# Changing a nanobody against a plant glutathione transferase

The starting design is a nanobody that sits with all three CDR loops against a glutathione transferase from Pentapetalae. Nothing here has been assayed: the structures and all effects on binding are a model's predictions.

Target: MASLYKHEDLPPPLDSTASPPPLFDGTTRLYIAYSCPFAQRVWIIRNYKGLQDKIKLVPINLQNRPAWYKEKVYAGNKVPSLEHNGKVIGESIDLIKYVDSNFEGPSLFPDDPAKRKFGEDLISYLDKFVGGVYTSFQSDPVKEANAQFDYLENALNKFDDGPFFLGQLSLVDIAYIPFVERFQIFLSEAFKYDITAGRPKLALWIEELNKIDAYKVTKTNPKELVEFYKKRFLNDQH

Starting design: QVQLVESGGGLVQPGRSLRLSCAASGYVILVKAMAWYRQAPGKQRELVASIDFDDSTDYADSVKGRFTISRDNGKNTVYLQMNSLKPEDTAVYYCNVLLSDYWGQGTQVTVSS

Structure prediction before any mutation:
Amino acid sequence: MASLYKHEDLPPPLDSTASPPPLFDGTTRLYIAYSCPFAQRVWIIRNYKGLQDKIKLVPINLQNRPAWYKEKVYAGNKVPSLEHNGKVIGESIDLIKYVDSNFEGPSLFPDDPAKRKFGEDLISYLDKFVGGVYTSFQSDPVKEANAQFDYLENALNKFDDGPFFLGQLSLVDIAYIPFVERFQIFLSEAFKYDITAGRPKLALWIEELNKIDAYKVTKTNPKELVEFYKKRFLNDQH
Amino acid sequence: QVQLVESGGGLVQPGRSLRLSCAASGYVILVKAMAWYRQAPGKQRELVASIDFDDSTDYADSVKGRFTISRDNGKNTVYLQMNSLKPEDTAVYYCNVLLSDYWGQGTQVTVSS
């Protein structure tokens, strides 16, 4: 079973003019922004477990946020957050673990102790991976990003029952793909750098993830991403 | 290990401006939301401004329109531009990785006529 994804029409983002939903009425709500890679992690898990009817998606316009979100939902004023059982929980890595353990659907973390330990190591590496690639945008990606993508290639070779980091699809794949997706787009467009060249496991990993409807419907707009990353990382080069 | 070092505080007259800086170690400002807090004597520490991964910002009502948070990824630095300063802005200002235990040592801002 590849995915339990149920088709849905994505709601428009709520801005400062929108009324709140009936907060804390027993409905489980996932607050996201459609462009946010951190929120995308939780959005993918929700989709993959077939939870569209059980976890209502509430997109926020981050550029014009409703005041009630900060005041009544999540004081950090960030996405993602999950309203569940009278509580609001933030932080995307904590949230994907929370959804995996508190909702039905396929398990996204293996029982095998070696795979669990390696998965934890990969999760711990996330900030270094993302930060290392971001840093390379301001210098020479060919020299400085290679180590990060080589690390992923080697990690994908750790177990022989791929194509995913821990064999079957797991929280690790879902934690990495929002950033690898964006990096593939931006490095190709801005630097002519193909992250999959010489990296056959990474190429297969991306290809197999792109067959999963639960992920595909969450993907970022390439043109908007390139514009955003140029503004954020390259504005002093022009 | 995350290190945050604030600078740029001082004594200024009402109506003047200051720019605070927060130098960060590692990758923190690239991958985390960052914030400025302040604490006046005898009061609780309060959130002043925050900046998220997409450069979206949020401000306390008391400083909105006067203060601007920004960051420079190349210098690993977060800034707080404070314009039109008032005596009630007097506080120790702290840089923080938002919703974390990683704090700077603080920099004193005093607005006095």
């Amino acid at each position: 079973m590849a995915s339990l994804y149920k088709h849905e029409d994505l709601p428009p983002p709520l801005d400062s003019t929108a009324s709140p939903p009936p907060l804390f009425d027993g409905t489980t709500r996932l607050y996201i922004a459609y462009s946010c890679p951190f929120a995308q992690r939780v959005w993918i898990i929700r989709n993959y477990k077939g939870l569209q009817d059980k976890i209502k998606l509430v997109p926020i316009n981050l550029q014009n946020r409703p005041a009630w979100y900060k005041e009544k939902v999540y004081a950090g004023n960030k996405v993602p957050s999950l309203e569940h059982n009278g509580k609001v929980i933030g932080e995307s890595i904590d949230l994907i673990k929370y959804v995996d353990s508190n909702f039905e659907g396929p398990s996204l973390f293996p029982d095998d102790p070696a795979k669990r330990k390696f998965g934890e190591d990969l999760i711990s590496y996330l900030d270094k991976f993302v930060g290392g690639v971001y840093t390379s945008f301001q210098s020479d990606p060919v020299k400085e990003a290679n180590a990060q993508f080589d690390y992923l290639e080697n990690a994908l070779n750790k177990f022989d029952d791929g194509p995913f980091f821990l064999g079957q699809l797991s929280l690790v794949d879902i934690a990495y793909i929002p950033f690898v997706e964006r990096f593939q787009i931006f490095l190709s467009e801005a630097f002519k750098y193909d992250i999959t060249a010489g990296r056959p496991k990474l190429a297969l990993w991306i290809e197999e993830l792109n067959k999963i409807d639960a992920y595909k419907v969450t993907k970022t707009n390439p043109k908007e991403l390139v514009e955003f990353y140029k503004k954020r990382f390259l504005n002093d080069q022009h | 290990q995350v290190q945050l070092v604030e600078s740029g505080g001082g004594l200024v007259q009402p109506g003047r401006s200051l720019r605070l800086s927060c130098a960060a170690s590692g990758y923190v400002i690239l991958v985390k939301a960052m914030a400025w807090y302040r604490q006046a004597p005898g009061k609780q520490r309060e959130l002043v401004a925050s900046i998220d991964f997409d450069d979206s910002t949020d401000y306390a009502d008391s400083v909105k329109g006067r203060f601007t948070i920004s960051r420079d990824n190349g210098k690993n630095t977060v800034y707080l531009q404070m314009n039109s300063l008032k005596p009630e802005d007097t506080a120790v200002y702290y840089c923080n990785v938002l919703l974390s235990d990683y704090w700077g040592q603080g920099t004193q801002v005093t607005v006095s006529s």

Numbering is sequential along each chain, not by an antibody scheme. In CDR1, binder Y27, L30, V31 and K32 lie along the target helix spanning D127 to Y134. In CDR2, binder F53 rests on target C36, P37 and F38, while polar neighbours reach target Q63, R65, K70 and N77. In CDR3, binder L98 touches target K78, and binder L99 meets target Y74 and G76.

Each mutant changes the binder and is compared with the running best, initially this design.

## F to W at position 53

Problem: Is this mutant predicted to bind less or more avidly than the running best?

Solution: More avidly, so the change is carried forward. Tryptophan keeps phenylalanine's contacts with target C36, P37 and F38 and the backbone hydrogen bond to target R232. It also reaches target S35, L62 and F228, suggesting that the larger ring fills this mostly nonpolar patch better.

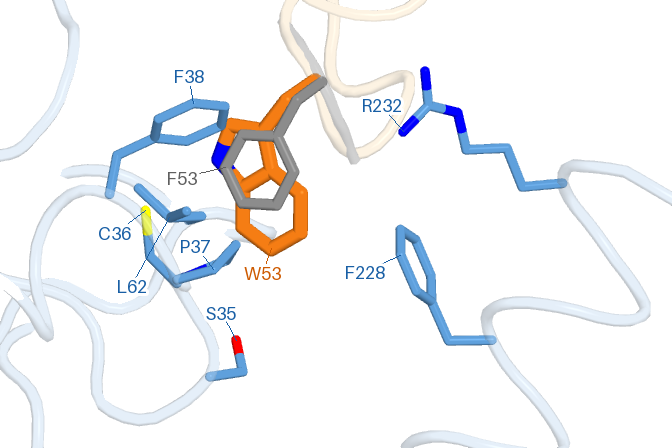
F to W at position 53, with the old side chain gray, the new one orange, and target residues including P37, F38, L62 and F228 blue. The close-ups each come from a single predicted structure, whose polar contacts are dashed; the discussion ignores those that don't recur across predictions.

## S to N at position 56

Problem: Which tag fits this mutant's predicted binding: better, worse or tie?

Solution: Worse, by far. Serine hydrogen-bonds to target R65, whereas asparagine rests against R65 and bonds to the backbone of target L62. That exchange may be a poor one in this design.

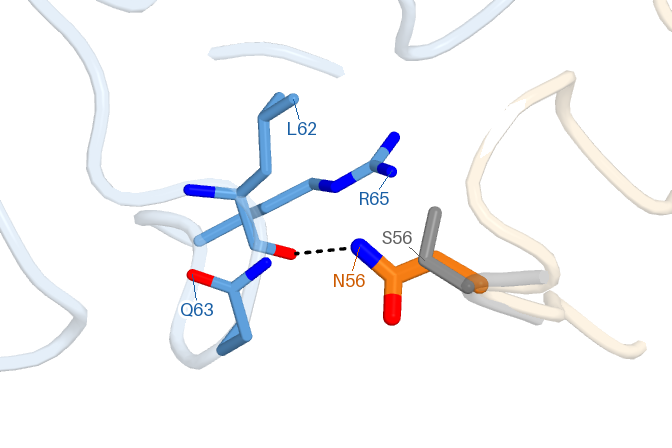
S to N at position 56, with target L62, Q63 and R65.

## D to Y at position 55

Problem: How would you describe this change's predicted impact on binding?

Solution: Strongly negative, most likely. Aspartate only grazes target R232, while tyrosine lies against it. Meanwhile, binder L30 loses its backbone hydrogen bond to R232, binder V31 leaves target Y134, and binder K32 loses its salt bridge to target D127. The bulky ring may push CDR1 out of place.

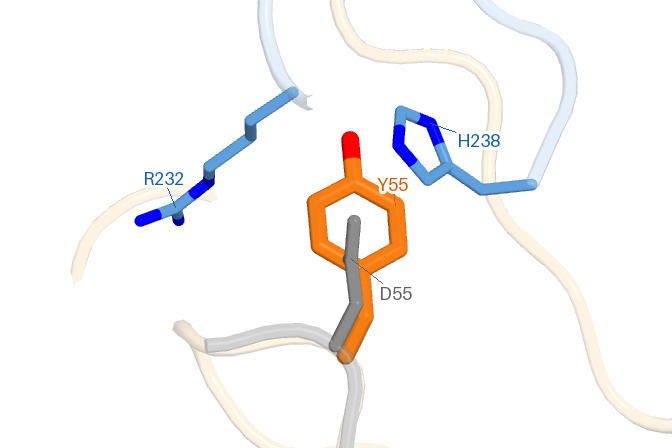
D to Y at position 55, with target R232 and H238.

## D to A at position 52

Problem: Should we expect less or more avid binding?

Solution: Much less avid, with no reliable placement on the target. Aspartate only brushes target R65, N77 and K78, so direct contacts explain little. Its charge may suit these basic surroundings, or it may support CDR2's shape.

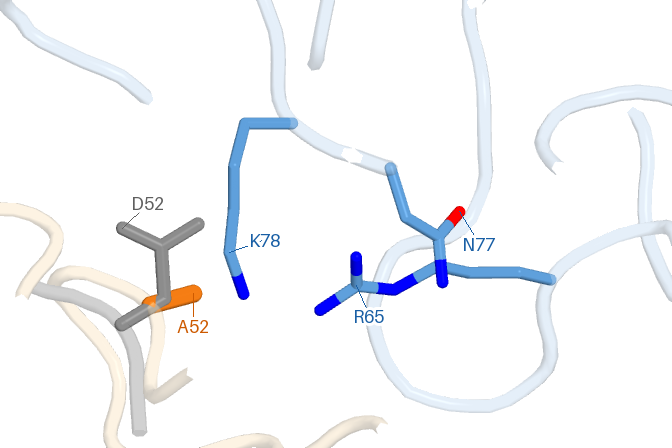
D to A at position 52, with target R65, N77 and K78.

## D to W at position 52

Problem: Is the prediction better, worse or a tie?

Solution: Far worse, again without a dependable pose. Both a small and a large replacement fail, which suggests that aspartate's own chemistry matters despite its faint contacts.

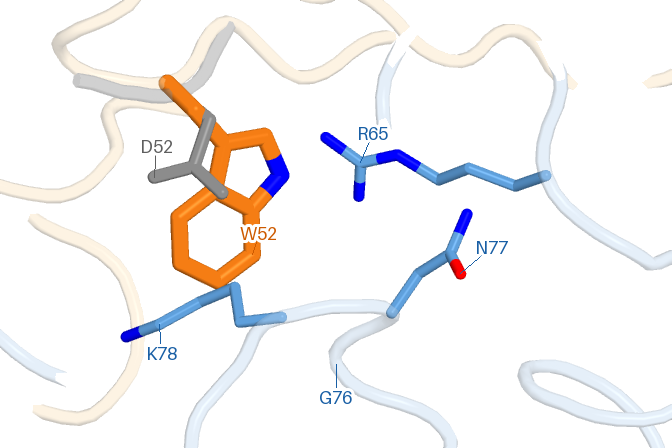
D to W at position 52, overlaid on the earlier design's pose, with target R65, G76, N77 and K78.

## Y to W at position 59

Problem: What impact on binding is expected?

Solution: Negligible, most likely, and the running best stays. Either ring only skims target K70, so there seems little to gain or lose.

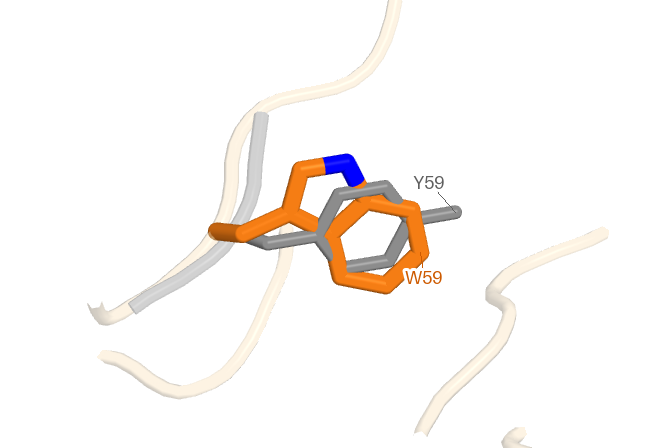
Y to W at position 59, with no target residue near enough to draw.

## K to R at position 32 and S to N at position 56

Problem: Is this mutant modelled to bind less or more avidly?

Solution: Less avidly. Arginine preserves lysine's salt bridge to target D127. Asparagine again trades the hydrogen bond with target R65 for one with the target L62 backbone, and binder W53 loses touch with L62. Position 56 is the likelier cause, given its result alone.

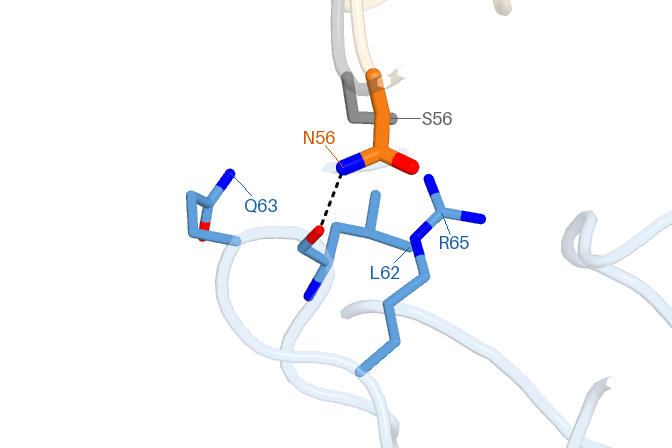
S to N at position 56 in this double mutant, with target L62, Q63 and R65.

## Y to D at position 27

Problem: How would you tag the computed binding: better, worse or tie?

Solution: Worse. Tyrosine covers target K128, G131 and G132. Aspartate keeps G131 and hydrogen-bonds to the G132 backbone, but loses K128. Glycines leave a flat stretch of helix that probably suits a ring better than a small charged group.

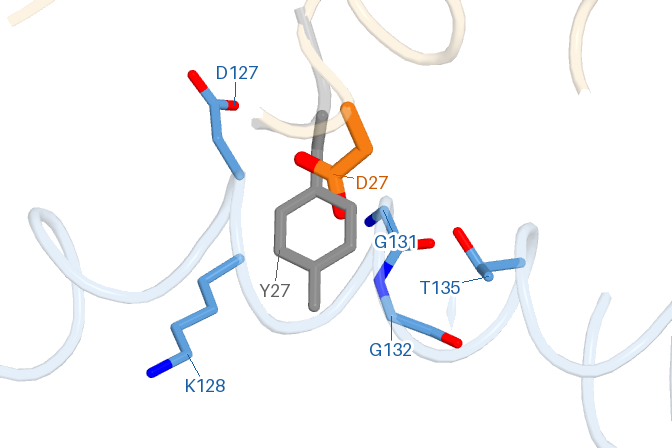
Y to D at position 27, with target residues including K128, G131 and G132.

## S to N at position 56 and L to G at position 99

Problem: How is this pair predicted to affect binding?

Solution: Very negatively, most likely. Asparagine bonds to the target L62 backbone instead of target R65, and binder W53 again loses L62. Glycine gives up leucine's contacts with target Y74 and G76. Since asparagine alone does badly, glycine's share is unclear.

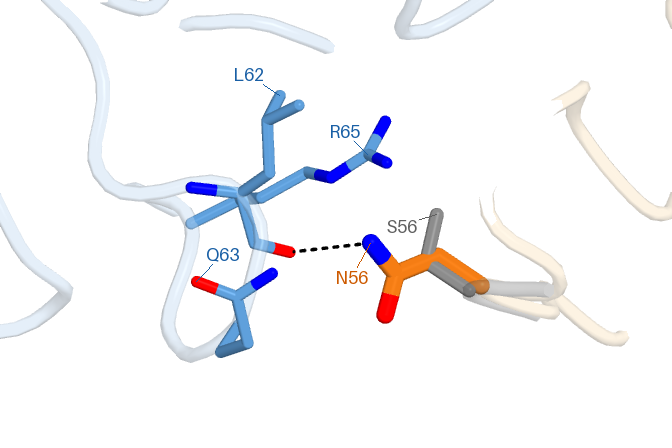
S to N at position 56 in this double mutant, beside target L62, Q63 and R65.

## V to N at position 31

Problem: Is predicted binding less or more avid than for the running best?

Solution: Far less avid, and no trustworthy pose emerges. Valine nestles against target D127, V130 and Y134. A polar amide there would probably shed water without finding compensating hydrogen bonds.

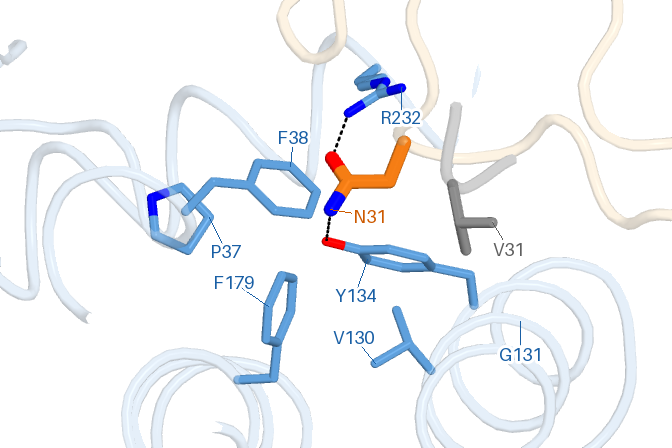
V to N at position 31, with target residues including F38, V130 and Y134.

## L to I at position 30 and S to N at position 56

Problem: Better, worse or tie: which is predicted?

Solution: Much worse, with the binder's placement uncertain. In the running best, leucine touches target G131 and Y134, and serine bonds to target R65. Asparagine is again suspect, but there are no reliable new contacts to explain the result.

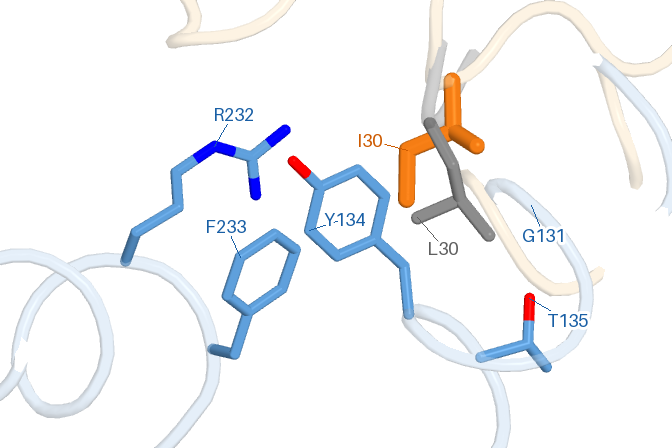
L to I at position 30, with target residues including G131, Y134 and R232.

## L to I at position 30 and L to G at position 99

Problem: How would you describe this pair's modelled impact on binding?

Solution: Positive, most likely, and both changes are carried forward. Isoleucine keeps target Y134 and the backbone hydrogen bond to target R232, while exchanging target G131 for F233. Glycine lets go of target Y74 and G76. Isoleucine may fit the aromatic surface better, or glycine may relax CDR3, but neither is tested alone.

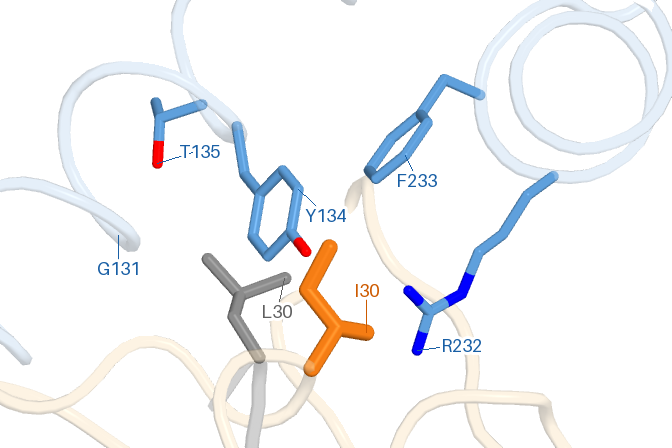
L to I at position 30, with target residues including Y134, R232 and F233.

## K to R at position 32

Problem: Is this single mutant expected to bind less or more avidly?

Solution: More avidly, and it becomes the running best. Both side chains lie against target D127 and form a salt bridge with it, so the contacts do not explain the gain. Arginine's broad, flat charged group may pair with the carboxylate more favorably.

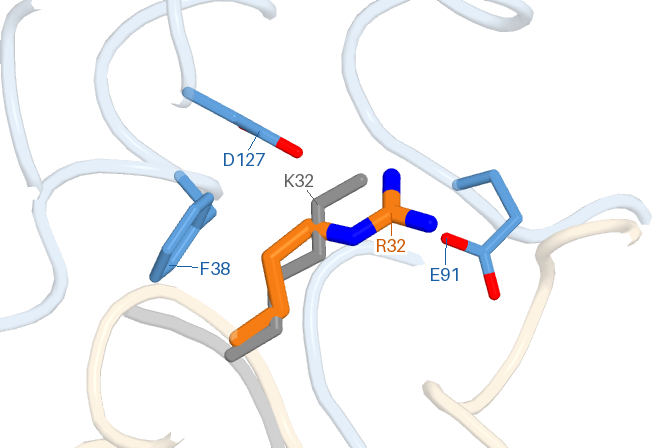
K to R at position 32, with target F38, E91 and D127.

## S to N at position 56, alongside I30, R32 and G99

Problem: Would you tag the prediction better, worse or tie?

Solution: Tie, so serine stays. The hydrogen bond again moves from target R65 to the target L62 backbone, but now the backbone of binder T57 bonds to R65. This may compensate, illustrating how a change's effect can depend on the surrounding design.

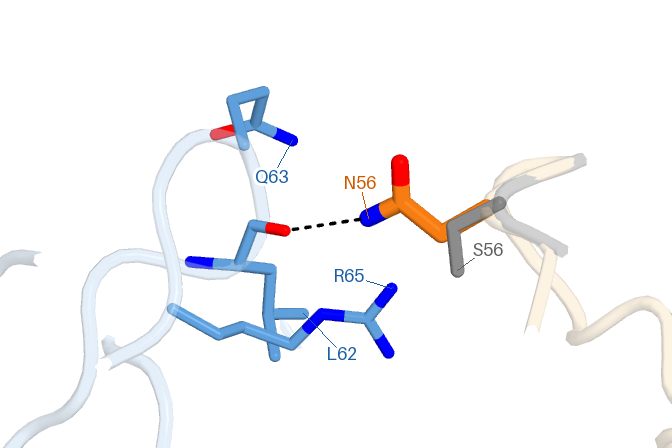
S to N at position 56, near target L62, Q63 and R65.

## V to W at position 31

Problem: What is the computed impact on binding?

Solution: Strongly negative, most likely. Tryptophan keeps valine's contacts with target D127 and V130 and adds target F38, Y134 and F179. However, binder I30 loses target F233, and binder R32 no longer sits snugly against D127. The extra bulk seems to displace its neighbours.

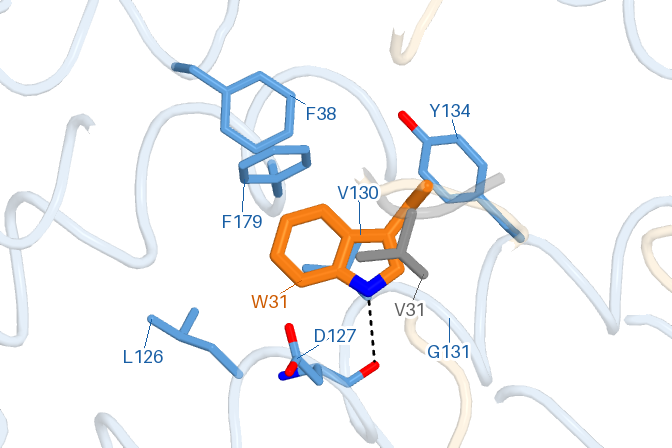
V to W at position 31, with target residues including F38, V130, Y134 and F179.

## W to N at position 53

Problem: Does the prediction show less or more avid binding?

Solution: Far less avid, with no convincing pose. Tryptophan spans target S35, C36, P37, F38 and F228, a surface that a short polar side chain probably cannot cover.

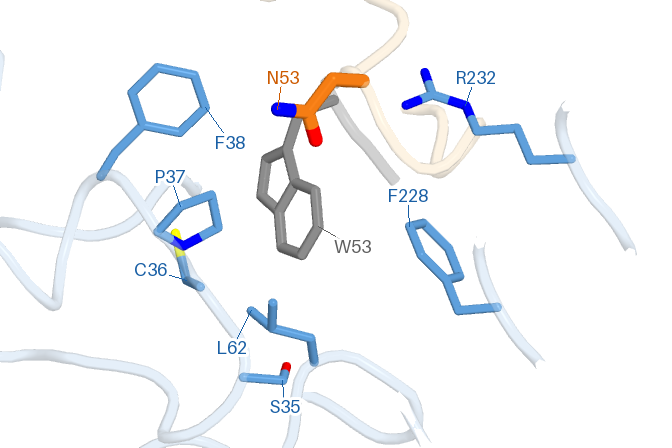
W to N at position 53, overlaid on the earlier design's pose, with target residues including C36, P37, F38 and F228.

## Y to V at position 27

Problem: Which tag suits the expected binding: better, worse or tie?

Solution: Worse, by a wide margin. In the running best, tyrosine now leans on target D127 and hydrogen-bonds to it. Valine makes no lasting contact, binder R32 loses its close fit against D127, and binder W53 loses target S35. Like aspartate, valine may simply lack the ring's reach.

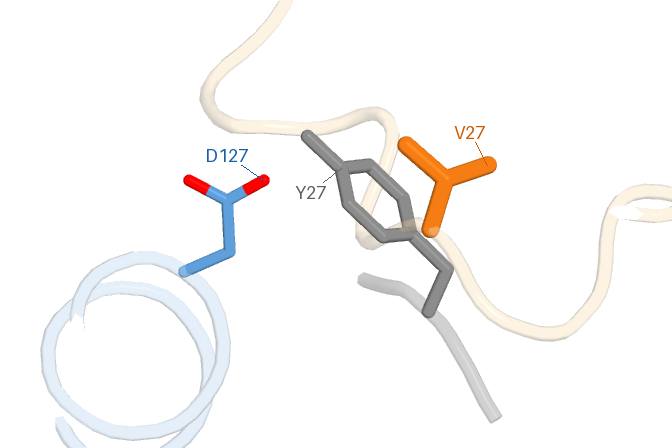
Y to V at position 27, with target D127.

## What this target wants from a binder

The overall best carries L to I at position 30, K to R at position 32, F to W at position 53 and L to G at position 99. It is predicted to bind far better than the start, with a confidently modelled interface.

Final design: QVQLVESGGGLVQPGRSLRLSCAASGYVIIVRAMAWYRQAPGKQRELVASIDWDDSTDYADSVKGRFTISRDNGKNTVYLQMNSLKPEDTAVYYCNVLGSDYWGQGTQVTVSS

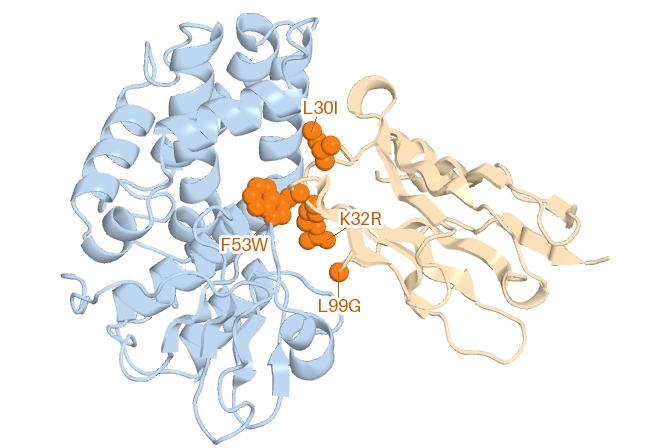
The final complex, with the target pale blue, the binder pale orange and the side chains that differ from the start as orange spheres.

The predictions favor an interface carried by CDR1 and CDR2. Binder position 53 wants a large aromatic, preferably tryptophan, over target S35 to F38 and F228. Along the target helix from D127 to Y134, the favored binder residues are tyrosine at 27, compact nonpolar valine at 31, and arginine at 32 to pair with D127. Isoleucine at 30 and glycine at 99 are supported only as a pair.

The predictions also favor keeping binder D52, D55 and S56 near the target's basic K78, R232 and R65. They argue against bulky rings at binder positions 31, 52 and 55, alanine at 52, asparagine at 31 or 53, and short side chains at 27. Asparagine at 56 is at best neutral. Extra contact is no guarantee of better predicted binding, especially when neighbouring residues lose their hold.